Student: The target is the methyltransferase small domain-containing protein from Erysipelotrichaceae bacterium.

Target sequence: MAKTAIELKISGQILDMGCGYGLVGLLVKKCDPSVLIDGIDVNIKAVECANASAQRLELEANYTVKDAREDLGKQYDCILLNPPIRTGKETIFELYRNAYKHLNPQGSLIIVIRRQQGAASSFKELQTIFPLVSRIKLHKGYEIIQSNKD

Starting minibinder sequence: MEELFKILRKAIKNPPKNDDEIFDYLEKNFGLDEENESLLMSFMFVRGISPKHKEALLEVVDELEK

The predicted pose of the binder on its target:
Amino acid sequence: MAKTAIELKISGQILDMGCGYGLVGLLVKKCDPSVLIDGIDVNIKAVECANASAQRLELEANYTVKDAREDLGKQYDCILLNPPIRTGKETIFELYRNAYKHLNPQGSLIIVIRRQQGAASSFKELQTIFPLVSRIKLHKGYEIIQSNKD
Amino acid sequence: MEELFKILRKAIKNPPKNDDEIFDYLEKNFGLDEENESLLMSFMFVRGISPKHKEALLEVVDELEK
């Protein structure tokens, strides 16, 4: 029986992709100081706030202004993705493929996605890219989906 | 943005039975621009992947506000 849940694996070198003000990356670092956090977003003001908050919290995390479709210059063990809210489906799928390219072997992409942003189509698209995709959290308005590279 | 952080703190300190109540409340009561909606989704994200870190989450939210 295929009843085994996929375990969350948020460790090692982590990218907070679509980091905004840094909430996701900073909490992960606060709870596990052994991880390495990079964060990227196109919103300059949010990135500035994320770096300022990291300094005040005395947390080592590196936030930069960058479009997540670009070459990230680095490989990660885990990518945490909050896609841009007002982005079309094709662009979101580009992010999934770019994340796949930048994951180490056995690395994971974990996304949060609203139903109205196309959570169902994202699940299908991720299955075309990753060998193992599962819903970690299913709420009526949004989903959290883990995709494992192998 | 200040009012969204206030509501997030309240939800961390006195969580409702499930995340649907938090999500529905925020969605209904905020005219969500892109930044507010992105922050909402980041909040729901961390609750889904690290729900047991209440005090750490409060500290981070406090710093993000200012």
């Amino acid at each position: 029986m295929a009843k085994t849940a996929i375990e969350l694996k948020i460790s090692g070198q982590i990218l907070d992709m679509g980091c905004g003000y840094g909430l996701v990356g900073l909490l992960v670092k606060k709870c596990d100081p052994s991880v390495l956090i990079d964060g990227i977003d196109v919103n300059i003001k949010a990135v500035e706030c994320a770096n300022a908050s990291a300094q005040r919290l005395e947390l080592e995390a590196n936030y930069t202004v960058k479009d997540a479709r670009e070459d990230l210059g680095k490989q990660y063990d885990c990518i945490l993705l909050n896609p841009p809210i007002r982005t079309g489906k094709e662009t979101i799928f580009e992010l999934y493929r770019n994340a796949y390219k930048h994951l180490n072997p056995q690395g994971s992409l974990i996304i949060v996605i609203r139903r109205q942003q196309g959570a169902a189509s994202s699940f299908k698209e991720l299955q075309t890219i990753f060998p193992l995709v599962s819903r970690i959290k299913l709420h009526k308005g949004y989903e959290i989906i883990q995709s494992n590279k192998d | 943005m200040e009012e969204l952080f206030k509501i997030l703190r309240k939800a961390i300190k006195n969580p409702p039975k499930n995340d649907d109540e938090i999500f529905d409340y925020l969605e209904k009561n905020f005219g969500l621009d892109e930044e507010n909606e992105s922050l909402l989704m980041s909040f729901m994200f961390v609750r889904g992947i690290s729900p047991k870190h209440k005090e750490a989450l409060l500290e981070v939210v406090d710093e993000l506000e200012k």

Tutor: All structures and binding effects here are computed predictions, not measurements.

Student: Does mutating the binder from E to M at position 35 and E to R at position 63 enhance predicted affinity?

Tutor: No, it is greatly diminished. In helix 3, M35 gives up a hydrogen bond to target Y21 and meets target Y142 as the binder shifts. In helix 4, R63 puts a positive charge beside target R56, suggesting repulsion. The starting design remains the running best.

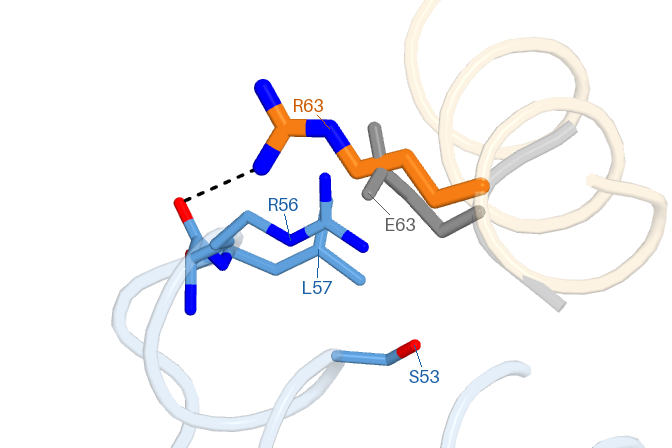
E to R at position 63 near target S53, R56 and L57, with the old side chain gray, the new one orange and target residues blue. The close-ups each come from a single predicted structure, whose polar contacts are dashed; a bond that most other predictions lack is treated as absent in the text.

Student: Describe the change in predicted affinity from F to L at position 23 and S to N at position 42.

Tutor: It rises, and both mutations carry forward. In helix 2, the binder's smaller L23 trades target Y142 for R114. In helix 3, N42 keeps serine's hydrogen bond to target N82 and packs against target V24 instead of L23. The longer polar group may fit better, though either mutation could be responsible.

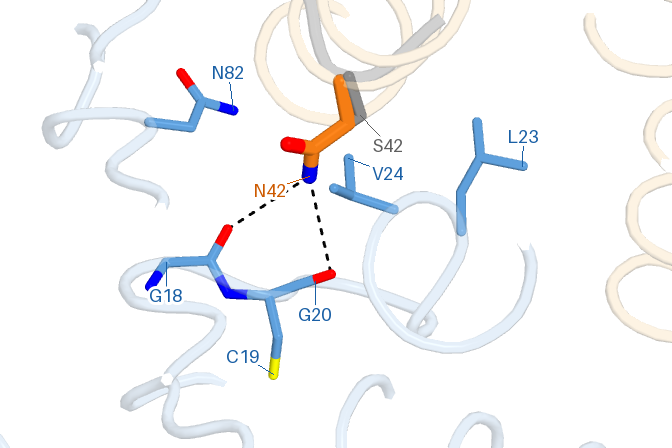
S to N at position 42, with target G18, C19, V24 and N82.

Student: Should N to D at position 18 with V to A at position 46 be considered a gain-of-binding variant?

Tutor: Yes, it gains predicted binding and becomes the running best. Loop residue D18 hydrogen-bonds to target H139, which asparagine only grazed. In helix 3, A46 withdraws from target L23, V24 and L27, while binder S50 gains contact with that L27. The new bond or reduced crowding could explain it.

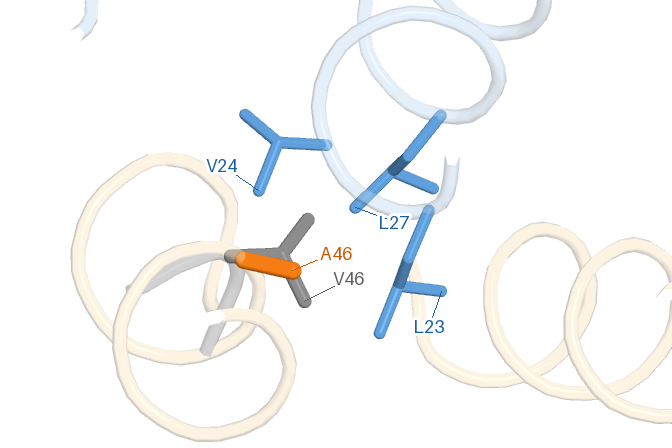
V to A at position 46, facing target L23, V24 and L27.

Student: True or false: D to S at position 19 would boost affinity.

Tutor: False; predicted affinity goes down. This helix 2 residue still touches target Y142 but no longer hydrogen-bonds to it, and binder D18 loses its bond to target H139. Aspartate's reach and charge probably help anchor this edge.

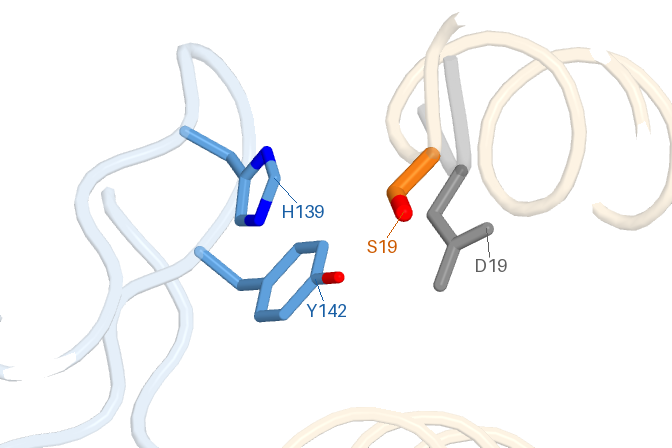
D to S at position 19, near target H139 and Y142.

Student: How's binding affected by D to R at position 33 and S to Q at position 50?

Tutor: It isn't, really, in the predictions, so neither is kept. Both are loop positions. R33 only brushes target R86, and Q50 adds target C31 to its contact with L27. Lost hydrogen bonds to target Y21 and G18 may offset that gain.

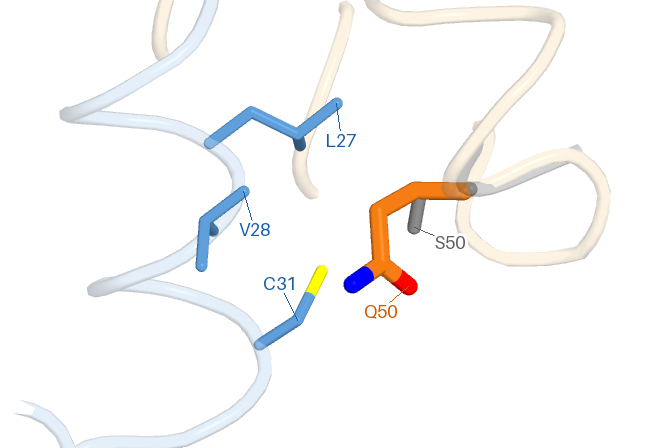
S to Q at position 50, with target L27, V28 and C31.

Student: State how F to I at position 45 and I to L at position 49 alter the interaction.

Tutor: The predicted interaction is greatly diminished. From helix 3, F45 fills a hydrophobic pocket of target V24, L80, L81, I110, I111, V112 and I144. The shorter, branched I45 reaches only V24 and V112, while L49 keeps target I10 but loses L8. An underfilled pocket is a likely cause.

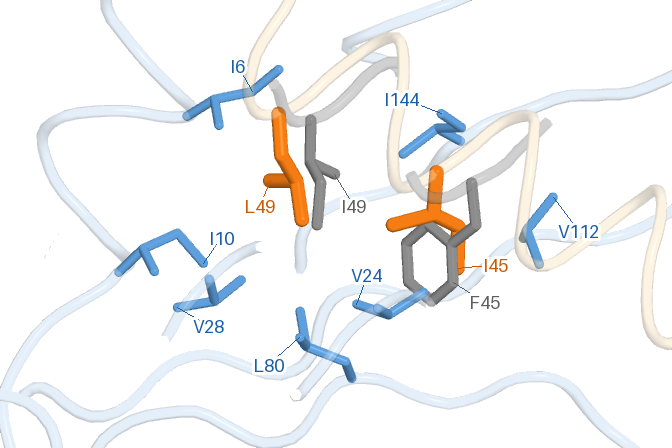
F to I at position 45 and I to L at position 49, among target I10, V24, L80, V112 and I144.

Student: Does L to R at position 39 with A to F at position 46 enhance affinity over the running best?

Tutor: No, the prediction is far worse, with no reliable bound arrangement. The original helix 3 residues both lie lightly against the target around its L23. A charge or a bulky ring may not fit there, but there are no dependable new contacts to check.

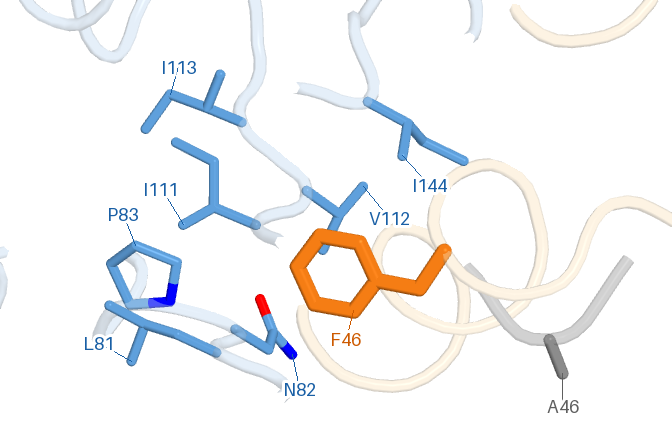
A to F at position 46, overlaid on the earlier design's pose, with target L81, N82, V112 and I144.

Student: What change in predicted affinity follows L to W at position 23 and L to D at position 32?

Tutor: It falls sharply. W23 adds target Y142 to its contacts, and loop residue D32 gains a backbone hydrogen bond with target R86. However, binder residues 18 to 20 lose contacts with target H139, G141 and Y142 while others form. The large ring may displace this edge.

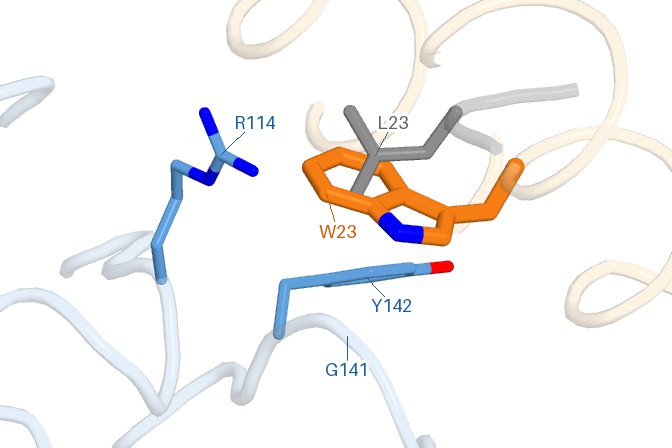
L to W at position 23, against target R114, G141 and Y142.

Student: Is N to Q at position 42 with L to I at position 64 a gain-of-binding variant?

Tutor: No, predicted binding is neutral, and the running best stands. Q42 exchanges hydrogen bonds to target G18, C19 and N82 for one to the backbone of target Y21, so this site seems to offer alternative partners. At the binder's end, I64 retains leucine's packing against target Y21 and L23.

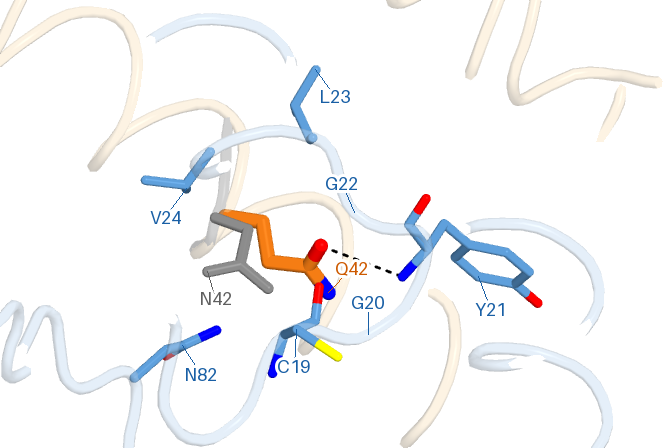
N to Q at position 42, near target C19, G20, Y21 and N82.

Student: True or false: F to M at position 45 with D to N at position 62 would raise affinity.

Tutor: False; predicted affinity stays level, and neither is kept. M45 still reaches target V24, I110, I111 and V112. Long, flexible methionine apparently fills the pocket better than isoleucine. Position 62 in helix 4 makes no lasting contact either way.

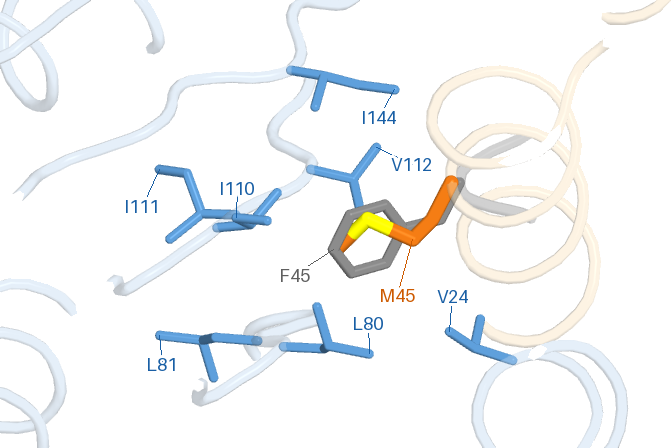
F to M at position 45, among target V24, L80, I110, I111 and V112.

Student: How does binding respond to L to I at position 32 and A to S at position 46?

Tutor: Negatively, by prediction. I32 merely skims target R86, while S46 puts a hydroxyl beside the nonpolar target L23, V24 and L27, plausibly a poor match. Binder D18 and E34 also lose contacts, so the cause is uncertain.

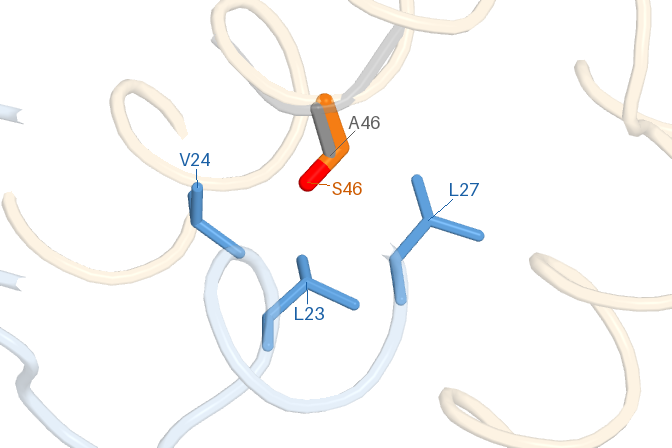
A to S at position 46, beside target L23, V24 and L27.

Student: State how H to W at position 53 alters the interaction.

Tutor: It is predicted to be much weaker. Histidine in this loop rests against target C31, whereas tryptophan finds no stable partner. Distant contacts from binder residues 18 to 20 also disappear, suggesting that the bulk disturbs how the binder sits.

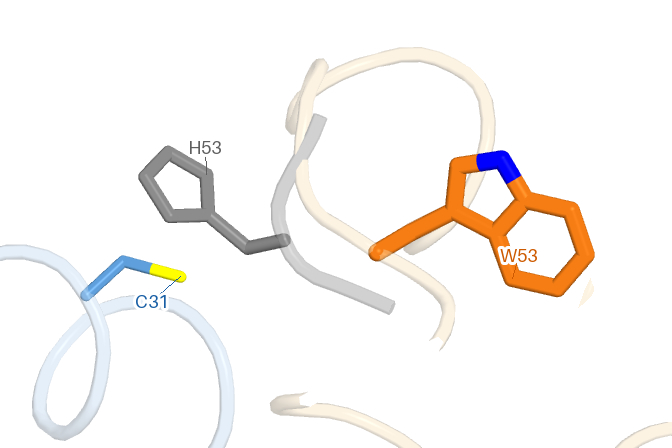
H to W at position 53, near target C31.

Student: Does E to D at position 37 with H to D at position 53 show enhanced affinity?

Tutor: No, predicted affinity is comparable, so neither carries forward. In helix 3, the shorter D37 preserves the salt bridge to target R114 and packing on I85. D53 loses target C31, so that loss alone seems unlikely to explain the tryptophan result.

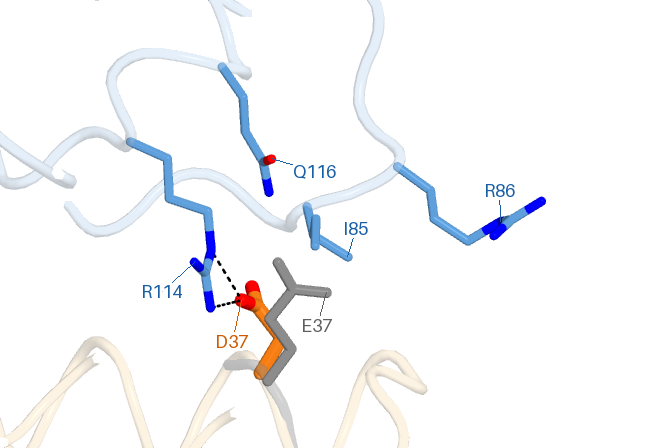
E to D at position 37, with target I85, R86 and R114.

Student: Describe the effect on predicted affinity of A to Q at position 46 and G to D at position 48.

Tutor: It falls steeply, and no convincing complex emerges. Both small helix 3 residues sit near the target, A46 by its L23, V24 and L27, and G48 by its L8, K137 and I144. Larger polar groups may crowd these mostly hydrophobic surfaces.

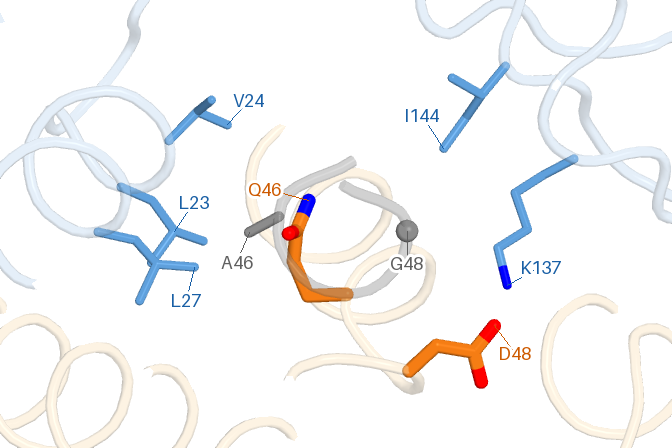
A to Q at position 46 and G to D at position 48, overlaid on the earlier design's pose, with target L23, V24, L27, K137 and I144.

Student: Should F to V at position 43 with H to Y at position 53 count as a gain of binding?

Tutor: No, it loses predicted binding heavily, and its placement is unreliable. Valine may be too short to replace F43's packing from helix 3 onto target L23, and tyrosine again adds bulk at 53. Their effects cannot be separated.

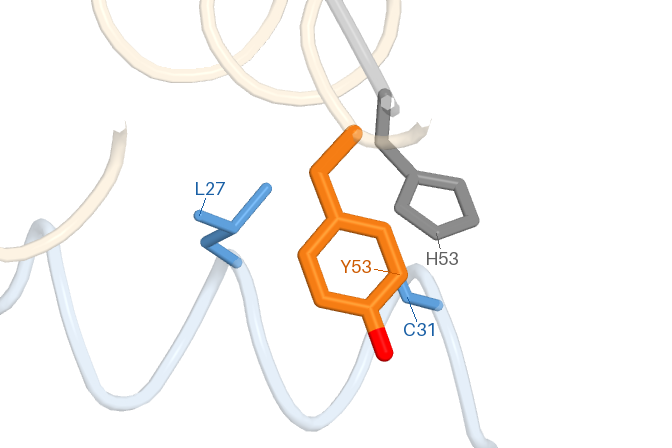
H to Y at position 53, near target L27 and C31.

Student: True or false: K to N at position 54 would boost affinity.

Tutor: True, predicted affinity goes up, making this the running best. Neither side chain at this helix 4 position holds a target contact. Binder M41 gains target I85 and binder D19 loses packing on target Y142, but the contacts don't explain the improvement.

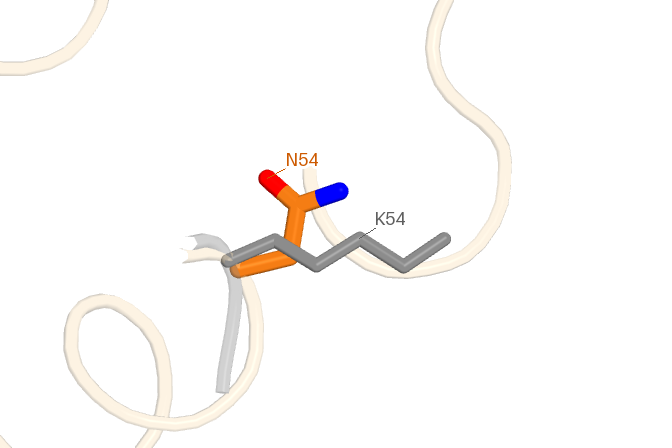
K to N at position 54, with no target residue close enough to draw.

Student: How's binding affected by E to Y at position 27 and M to V at position 41?

Tutor: Negatively, in the predictions. In helix 2, Y27 replaces a salt bridge to target R114 with a hydrogen bond and packing. In helix 3, V41 trades target Y142 for V112. Losing either the charge pair or methionine's reach could account for it.

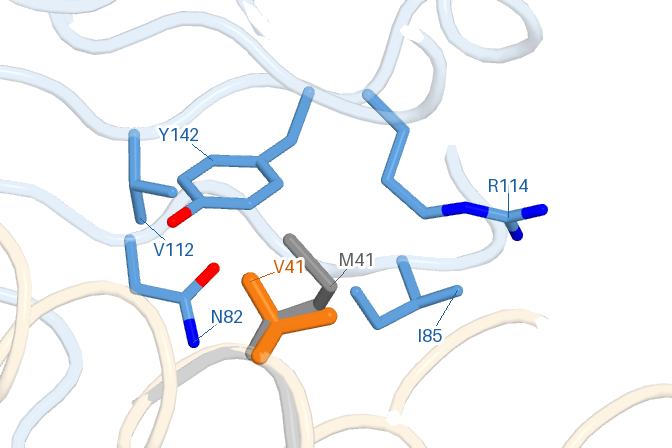
M to V at position 41, among target I85, V112, R114 and Y142.

Student: Which design is best overall?

Tutor: The one carrying D18, L23, N42, A46 and N54. It has a confidently modelled interface and is predicted to bind far better than the start.

Final sequence: MEELFKILRKAIKNPPKDDDEILDYLEKNFGLDEENESLLMNFMFARGISPKHNEALLEVVDELEK

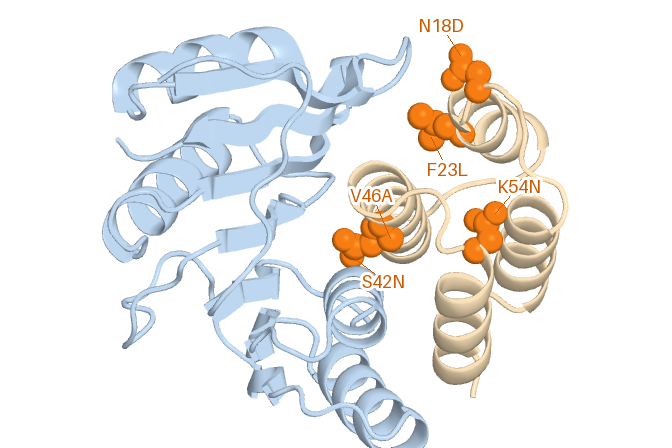
The final complex, with the target pale blue, the binder pale orange and side chains that differ from the start as orange spheres.

Student: What does this target want from a binder?

Tutor: The predictions favor a hydrophobic helix 3, with phenylalanine or methionine at 45 in the pocket around target V24 and V112, supported by M41, F43 and I49. They favor small alanine at 46 and a polar amide at 42. Helix 4 adds nonpolar packing around target L23 through L57, V60 and L64.

At the edges, they favor acids: D18 and D19 near target H139 and Y142, positions 27 and 37 facing target R114, and E63 beside target R56. Leucine suits binder position 23, and N54 helps for unclear reasons.

They disfavor serine at 19 and tryptophan at 53. With less certainty, because these mutations come in pairs, they also disfavor isoleucine at 45, bulky or polar groups at 46, tryptophan at 23 and a positive charge at 63.